The target was a bacterial transposon-transfer assisting protein: MNIRFTIEEENIIAIYAEDSRETTLENILAAMPYMDEDMRQLAAAAVKKLQAMTDSEFSEREFILTDEE

The starting binder was a nanobody, numbered sequentially along its chain: EVQLLESGGGLVQPGGSLRLSCAASGFLFKYYYMSWVRQAPGKGPEWVSGISGNGSSTYYADSVKGRFTISRDNSKNTLYLQMNSLRAEDTAVYYCARGKIIPSLEGVDYRGQGTLVTVSS

This is the structural model for those sequences.
């Protein structure tokens, strides 16, 4: 699979992740109106990539929290 | 493990000021909406104020607008609440709270042990 996530994108997904791709997408989208602009742009990029995944690809993938400091 | 540790509470006269701090650890602080929640003696919890991940958006309950200011310093993993023009009805235990989705009590997934603020003559 060619979908690659940056560290920041993986962090956002990991924070909002649930059992399914659909529920994870719903969580991110619901939170986006309350995000600042920089975080919202990052979340939008993560959403686009999640939308391009299949449910199987999502369920087999681990999204790892990484402190990028 | 997620830790939130509040400090800065105490006894203050009406009209006075206090600044609360919350030290956060065990999670990626800058990604989370943060809130202050308070609970007065014998009452249920009340959402007070919230702040977006980088601090650009702030929210306040009507009861505290114009008197309280929420802020954060992501380089120090610290949340703040500046409380001015304090009133007796502000007496409560104040909790630092982490949220994910919405700026409300329902959005809180962790809170600290609390710091007591007493406003009395």
């Amino acid at each position: 699979m060619n979908i690659r996530f940056t560290i920041e994108e993986e962090n956002i997904i990991a924070i909002y992740a649930e059992d399914s791709r659909e529920t994870t997408l719903e969580n991110i989208l619901a939170a986006m109106p309350y995000m600042d602009e920089d975080m919202r742009q990052l979340a939008a990029a993560a959403v686009k990539k999640l939308q391009a995944m299949t449910d199987s690809e999502f369920s087999e993938r681990e999204f790892i929290l990484t402190d990028e400091e | 493990e997620v830790q939130l540790l509040e400090s800065g509470g105490g006894l203050v006269q009406p009209g006075g000021s206090l600044r609360l701090s919350c030290a956060a650890s065990g999670f990626l602080f800058k990604y989370y909406y943060m809130s202050w929640v308070r609970q007065a003696p014998g009452k249920g919890p009340e959402w007070v104020s919230g702040i977006s991940g980088n601090g650009s958006s702030t929210y306040y309950a009507d009861s505290v607008k114009g008197r309280f200011t929420i802020s954060r310093d992501n380089s120090k993993n610290t949340l703040y609440l500046q409380m001015n023009s304090l009133r007796a009805e502000d007496t409560a235990v104040y909790y630092c709270a982490r949220g994910k989705i919405i700026p409300s009590l329902e959005g809180v997934d962790y809170r600290g042990q609390g710091t007591l603020v007493t406003v009395s003559s």

All structures and effects on binding here were computed predictions, plausible guesses rather than measurements.

With N54→H applied to the starting binder, predicted binding was greatly reduced. In CDR2, N54 had rested against target D36 and made a backbone hydrogen bond to it. The mutant could not be placed reliably on the target, perhaps because the bulkier ring did not fit beside D36.

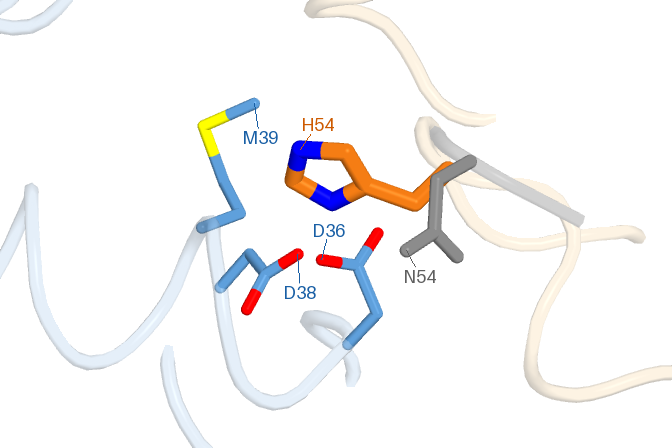
N54→H laid onto the earlier pose near target D36, D38 and M39, with the old side chain gray, the new one orange and target residues blue. Only one of the repeated predictions is pictured each time, with dashes for its possible hydrogen bonds; the discussion ignores those that don't recur across predictions.

The binder with K30→R was expected to bind more avidly than the baseline, still the starting design. In CDR1, K30 had only grazed target E8 and M39, whereas arginine formed salt bridges with target E8 and E68. Both side chains are positive, so the gain probably came from arginine's longer reach and broader charged group. This mutant became the baseline.

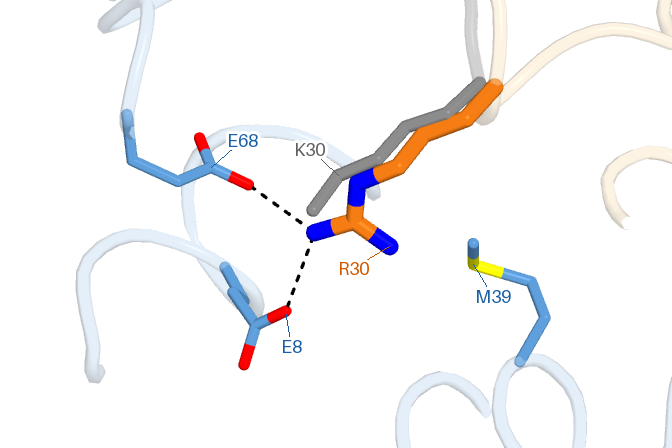
K30→R beside target E8, M39 and E68.

Introduced together, Y31→F/Y32→F/I101→L/I102→V severely compromised predicted affinity. Binder Y31 had hydrogen-bonded to target N11 and E68, and Y32 had leaned on target I15. In CDR3, I101 had sat against target Y16, N27, A30 and A31, and I102 against target Y34. No dependable pose emerged. Phenylalanine lacks tyrosine's hydrogen-bonding hydroxyl, but none of these conservative swaps could be blamed individually.

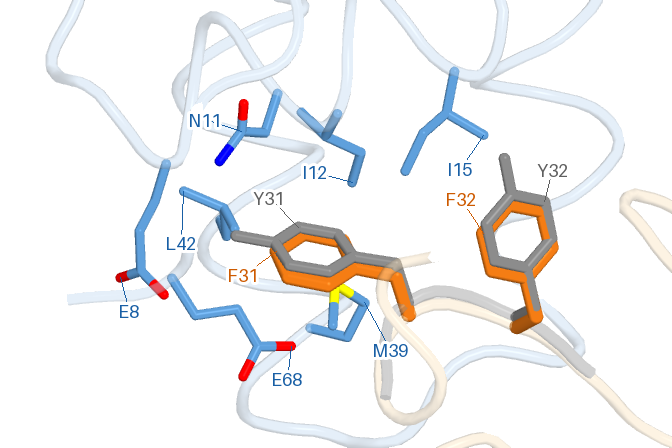
Y31→F/Y32→F near target N11, I15, M39 and E68.

For I102→E, the computed verdict was stabilizing for binding. Glutamate lay against target Y34 as isoleucine had, while binder I101 lost its contact with target Y16, so the contacts did not explain the gain. Possibly glutamate's carbon stem served against the ring while its charged tip suited the surrounding water. The swap was carried forward.

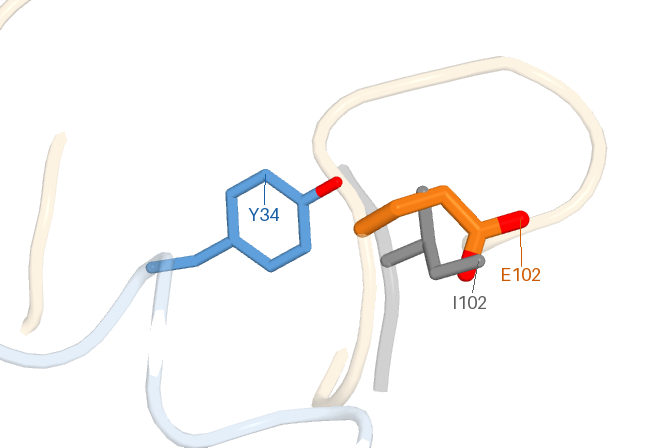
I102→E beside target Y34.

As for P103→G, the mutant was predicted to bind far more loosely. Proline had pressed against target Y34, and glycine held no lasting contact. Binder K100 also lost its backbone hydrogen bond to target Y16, and binder R30 traded its salt bridge with target E8 for one with D67. Proline probably supplied both a nonpolar surface and stiffness that held CDR3 in place.

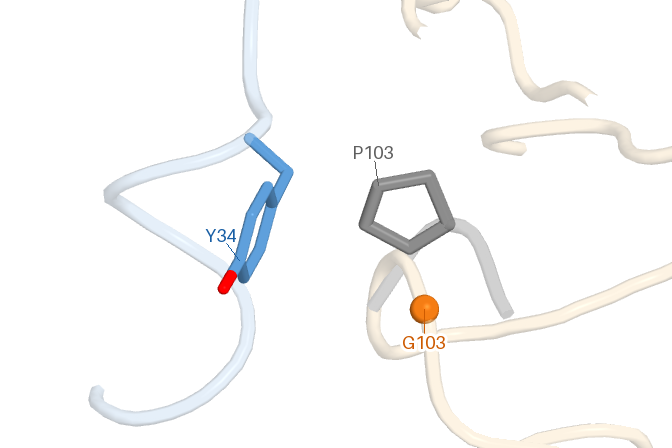
P103→G beside target Y34.

Mutant K100→P, modelled against the target, showed a large loss in affinity. Lysine had hydrogen-bonded to the backbone of target I15 and met target Y16 through packing and a backbone hydrogen bond. Proline merely brushed target A31. Binder I101 also came away from target A30 and A31, and binder R30 from target E8. With no backbone NH and restricted geometry, proline may have bent the loop out of register.

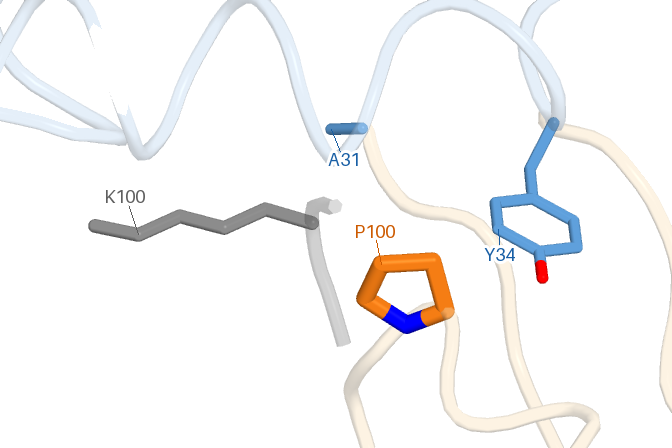
K100→P near target A31 and Y34, with the old binder laid onto the new pose.

With Y33→I/N54→G/G107→D/V108→I applied, predicted binding was greatly enhanced. G54 kept the backbone hydrogen bond to target D36 but gave up asparagine's packing there and its bond to target D38. Binder G55 and S56 gained backbone hydrogen bonds to D36, and binder Y59 settled against target Y34. I33 only skimmed that tyrosine, and positions 107 and 108 still made no stable contact. Glycine may have let CDR2 curl around the aspartate, though no mutant isolated that swap. All four entered the baseline.

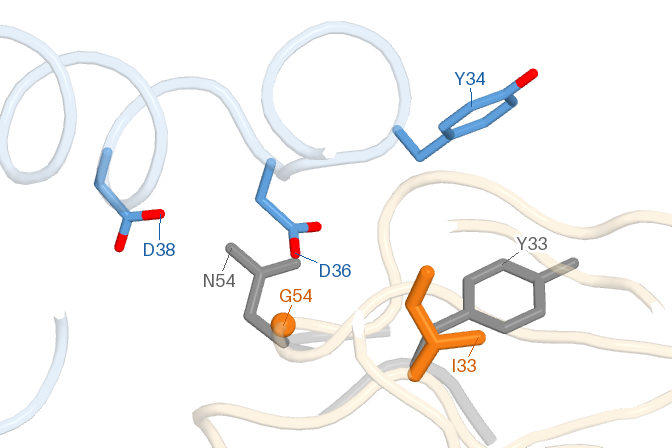
N54→G/Y33→I near target Y34, D36 and D38.

The binder with Y31→L was expected to bind less avidly than this baseline. Tyrosine had hydrogen-bonded to target N11 and E68 while nestling against N11, I12, I15 and M39. Leucine reached only I15. Binder L28 also lost target N11, and binder R30 lost target E8, suggesting that hydrophobic bulk alone could not anchor CDR1.

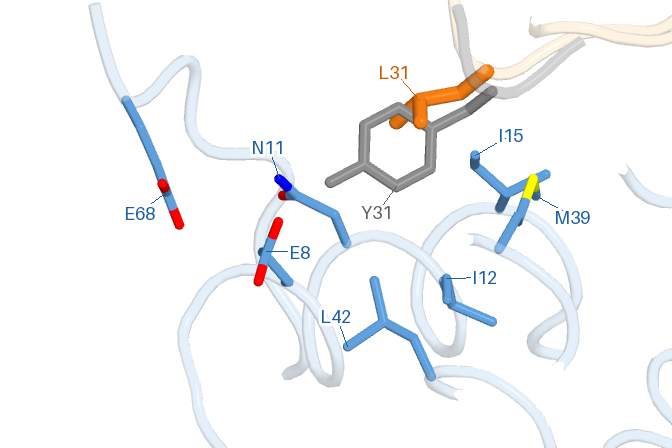
Y31→L among target N11, I12, I15, M39 and E68.

Introduced into the binder, I108→V conserved predicted affinity. Neither residue engaged the target consistently. Since this reversed one of the four swaps just adopted, isoleucine had probably added little to their gain. The baseline kept I108.

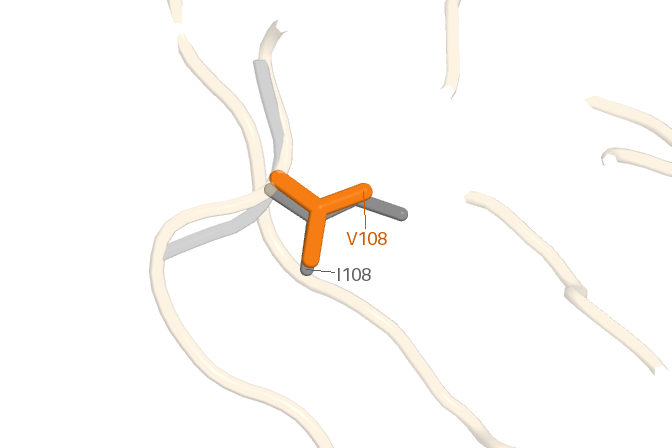
I108→V, with no target residue close enough to draw.

For L28→E/I33→M/G53→Y/K100→D, the computed verdict was strongly destabilizing for binding. Binder L28 had lain against target N11 and D67, I33 had skimmed target Y34, G53 had made a backbone hydrogen bond to target D36, and K100 had held target I15 and Y16. The mutant had no trustworthy placement. Added negative charge plausibly suited this acidic target poorly, but the swaps' effects could not be separated.

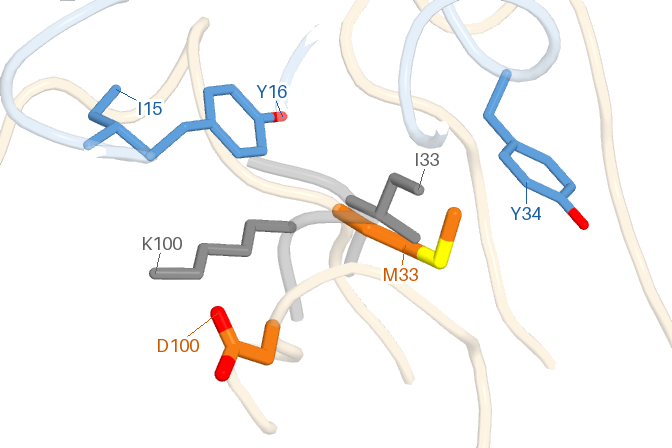
K100→D/I33→M near target I15, Y16 and Y34.

As for I33→F/G53→P/S56→G/S104→G, looser binding was predicted. F33 met target Y34, P53 met target M39, and binder R30 gained a salt bridge to target E69, while position 104 remained without a regular partner. However, target D36 lost its hydrogen bonds with binder G53, G55 and the S56 side chain, and binder K100 stopped packing against target I15. The new contacts apparently did not repay these losses.

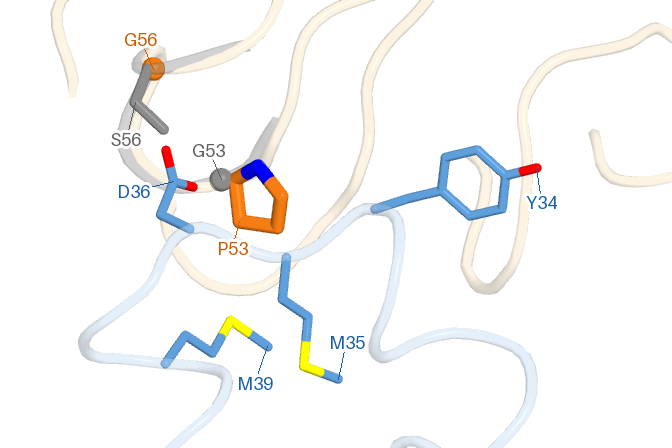
G53→P/S56→G near target Y34, M35, D36 and M39.

Mutant Y31→H, modelled against the target, showed a large loss in affinity. Histidine still touched target I15 and M39, but lost the packing against N11 and I12 and the hydrogen bonds to N11 and E68. Its shorter, more polar ring probably could not span the site. The contacts did not explain why it fared worse than leucine.

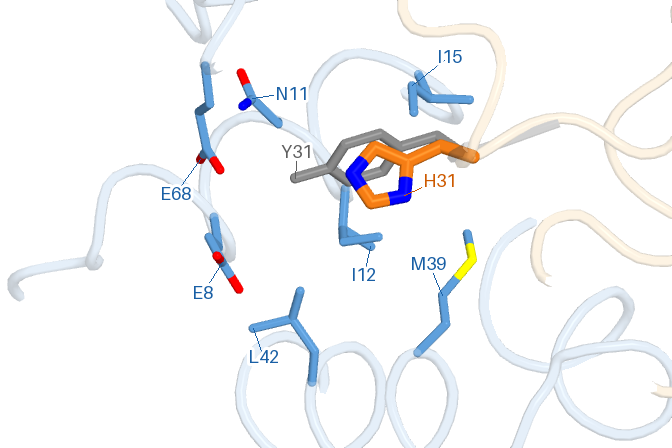
Y31→H among target N11, I12, I15, M39 and E68.

With K100→H applied, predicted binding was reduced. Histidine preserved the packing against target I15 and Y16 and the backbone hydrogen bond to Y16. Only the bond to the I15 backbone disappeared, which suggested that lysine's long, amine-tipped side chain mattered for reaching it.

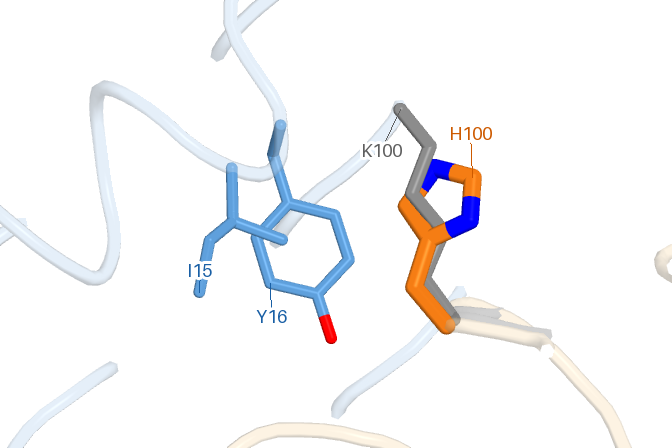
K100→H beside target I15 and Y16.

The binder with G53→H was expected to bind about as avidly as the baseline. Histidine kept the backbone hydrogen bond to target D36, added a hydrogen bond to target Y16 and leaned on target M35 and M39. Meanwhile, binder Y31 lost its bond to target N11, and binder Y59 left target Y34. Gains and losses seemed to cancel, and G53 stayed.

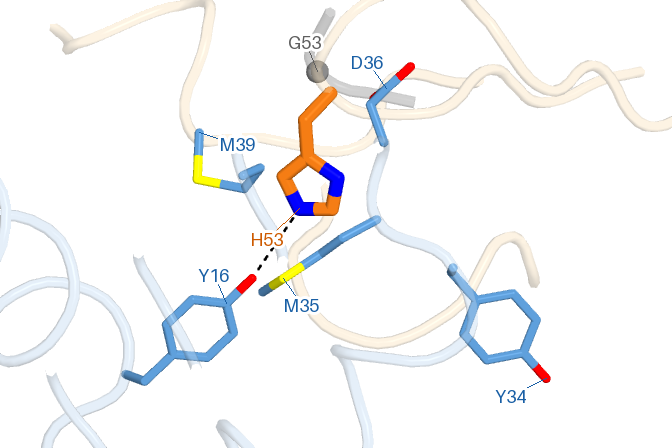
G53→H among target Y16, Y34, M35, D36 and M39.

Introduced into CDR1, L28→D severely compromised predicted affinity. Aspartate kept neither of leucine's contacts with target N11 and D67, and may have been repelled by the latter. Nearby, binder R30 lost its salt bridge to target E8, and binder Y31 its hydrogen bond to target N11.

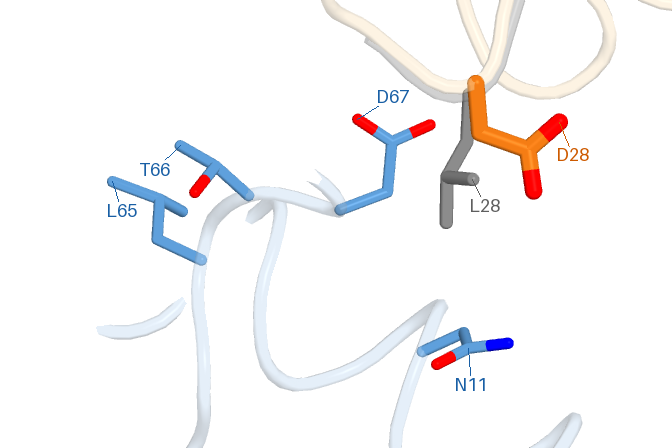
L28→D near target N11, L65, T66 and D67.

For Y31→V/G55→H/I101→L/E102→V, the computed verdict was strongly destabilizing for binding. The swaps altered all three loops, at residues that had engaged the target's N11 patch, D36, the surface around A30, and Y34, respectively. No credible pose remained. Losing Y31 was a likely contributor, given the single swaps there, but the others may have shared the cost.

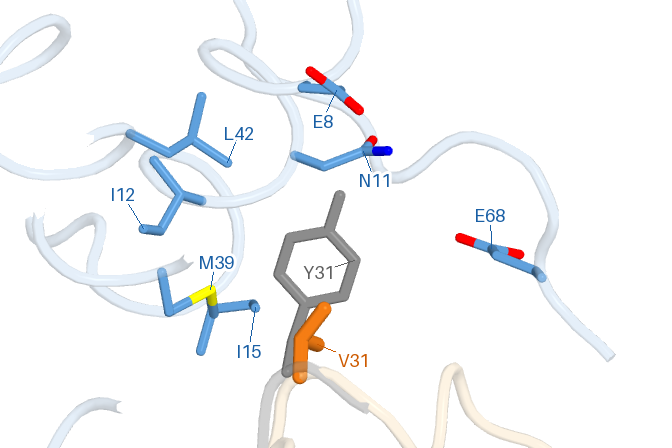
Y31→V among target N11, I12, I15, M39 and E68.

As for L28→R, the mutant was predicted to bind far more loosely. Arginine hydrogen-bonded to the backbone of target T66 and D67 and lay along D67 and E68, but lost leucine's contact with target N11. Since both charges fared badly here, the position probably favored a nonpolar side chain over extra polar contacts.

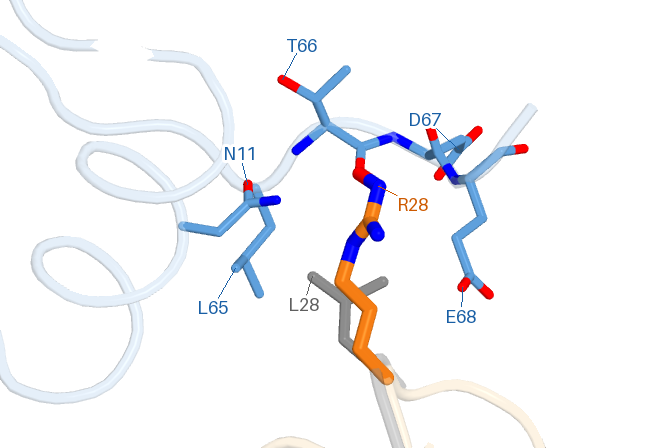
L28→R near target N11, T66, D67 and E68.

Mutant S56→G, modelled against the target, showed essentially no change in affinity. Glycine kept the backbone hydrogen bond to target D36, although the serine side-chain bond and the backbone bonds from binder G53 and G55 vanished. That network apparently had slack, so its thinning alone probably did not explain the earlier mutant containing G53→P. The baseline kept S56.

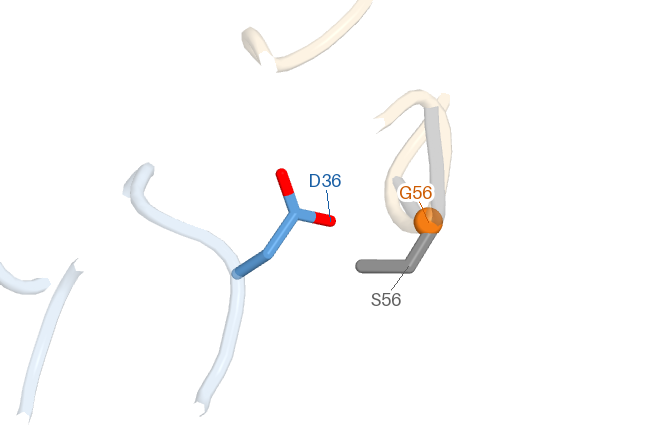
S56→G beside target D36.

With R30→Y/Y31→N/S56→G/Y59→W applied, predicted binding was greatly reduced. Y30 offered nothing lasting in place of the salt bridges to target E8 and E68, and N31 retained only target I15. W59 still met target Y34, and G56 kept its backbone bond to target D36, though binder G55 lost its own. Because S56→G alone had been neutral, the CDR1 losses seemed the likeliest cause.

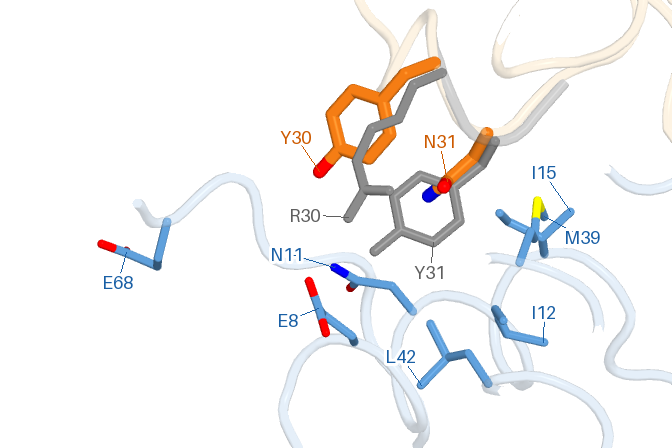
Y31→N/R30→Y near target E8, N11, I15 and E68.

The best design overall carried K30→R/Y33→I/N54→G/I102→E/G107→D/V108→I, had a confidently modelled interface and was predicted to bind far better than the start: EVQLLESGGGLVQPGGSLRLSCAASGFLFRYYIMSWVRQAPGKGPEWVSGISGGGSSTYYADSVKGRFTISRDNSKNTLYLQMNSLRAEDTAVYYCARGKIEPSLEDIDYRGQGTLVTVSS

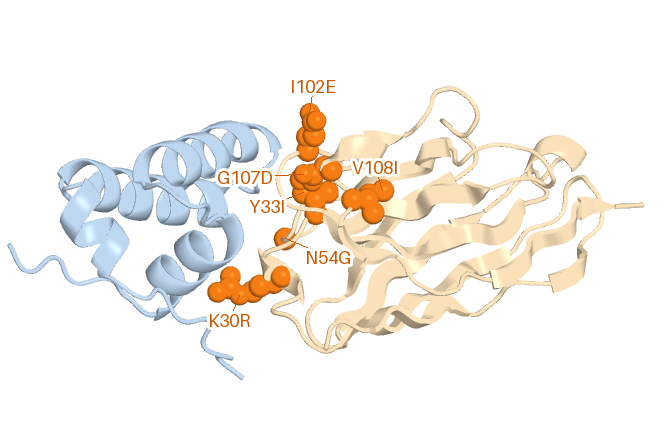
The whole final complex, with the target pale blue, the binder pale orange and side chains that differ from the start as orange spheres.

Against this target, the predictions favored a CDR1 with nonpolar L28 against target N11 and D67, R30 bridging target E8 and E68, and Y31 covering target I12, I15 and M39 while hydrogen-bonding to N11 and E68. In CDR2, they favored a glycine-rich turn from S52 to S56 around target D36, with some latitude at 53 and 56, and Y59 against target Y34. In CDR3, they favored K100 reaching target I15 and Y16, hydrophobic I101 against target A30 and A31, and E102 and rigid P103 beside target Y34. They argued against either charge at binder position 28, smaller residues at 31, histidine at 54, replacing the lysine at 100, and glycine at 103.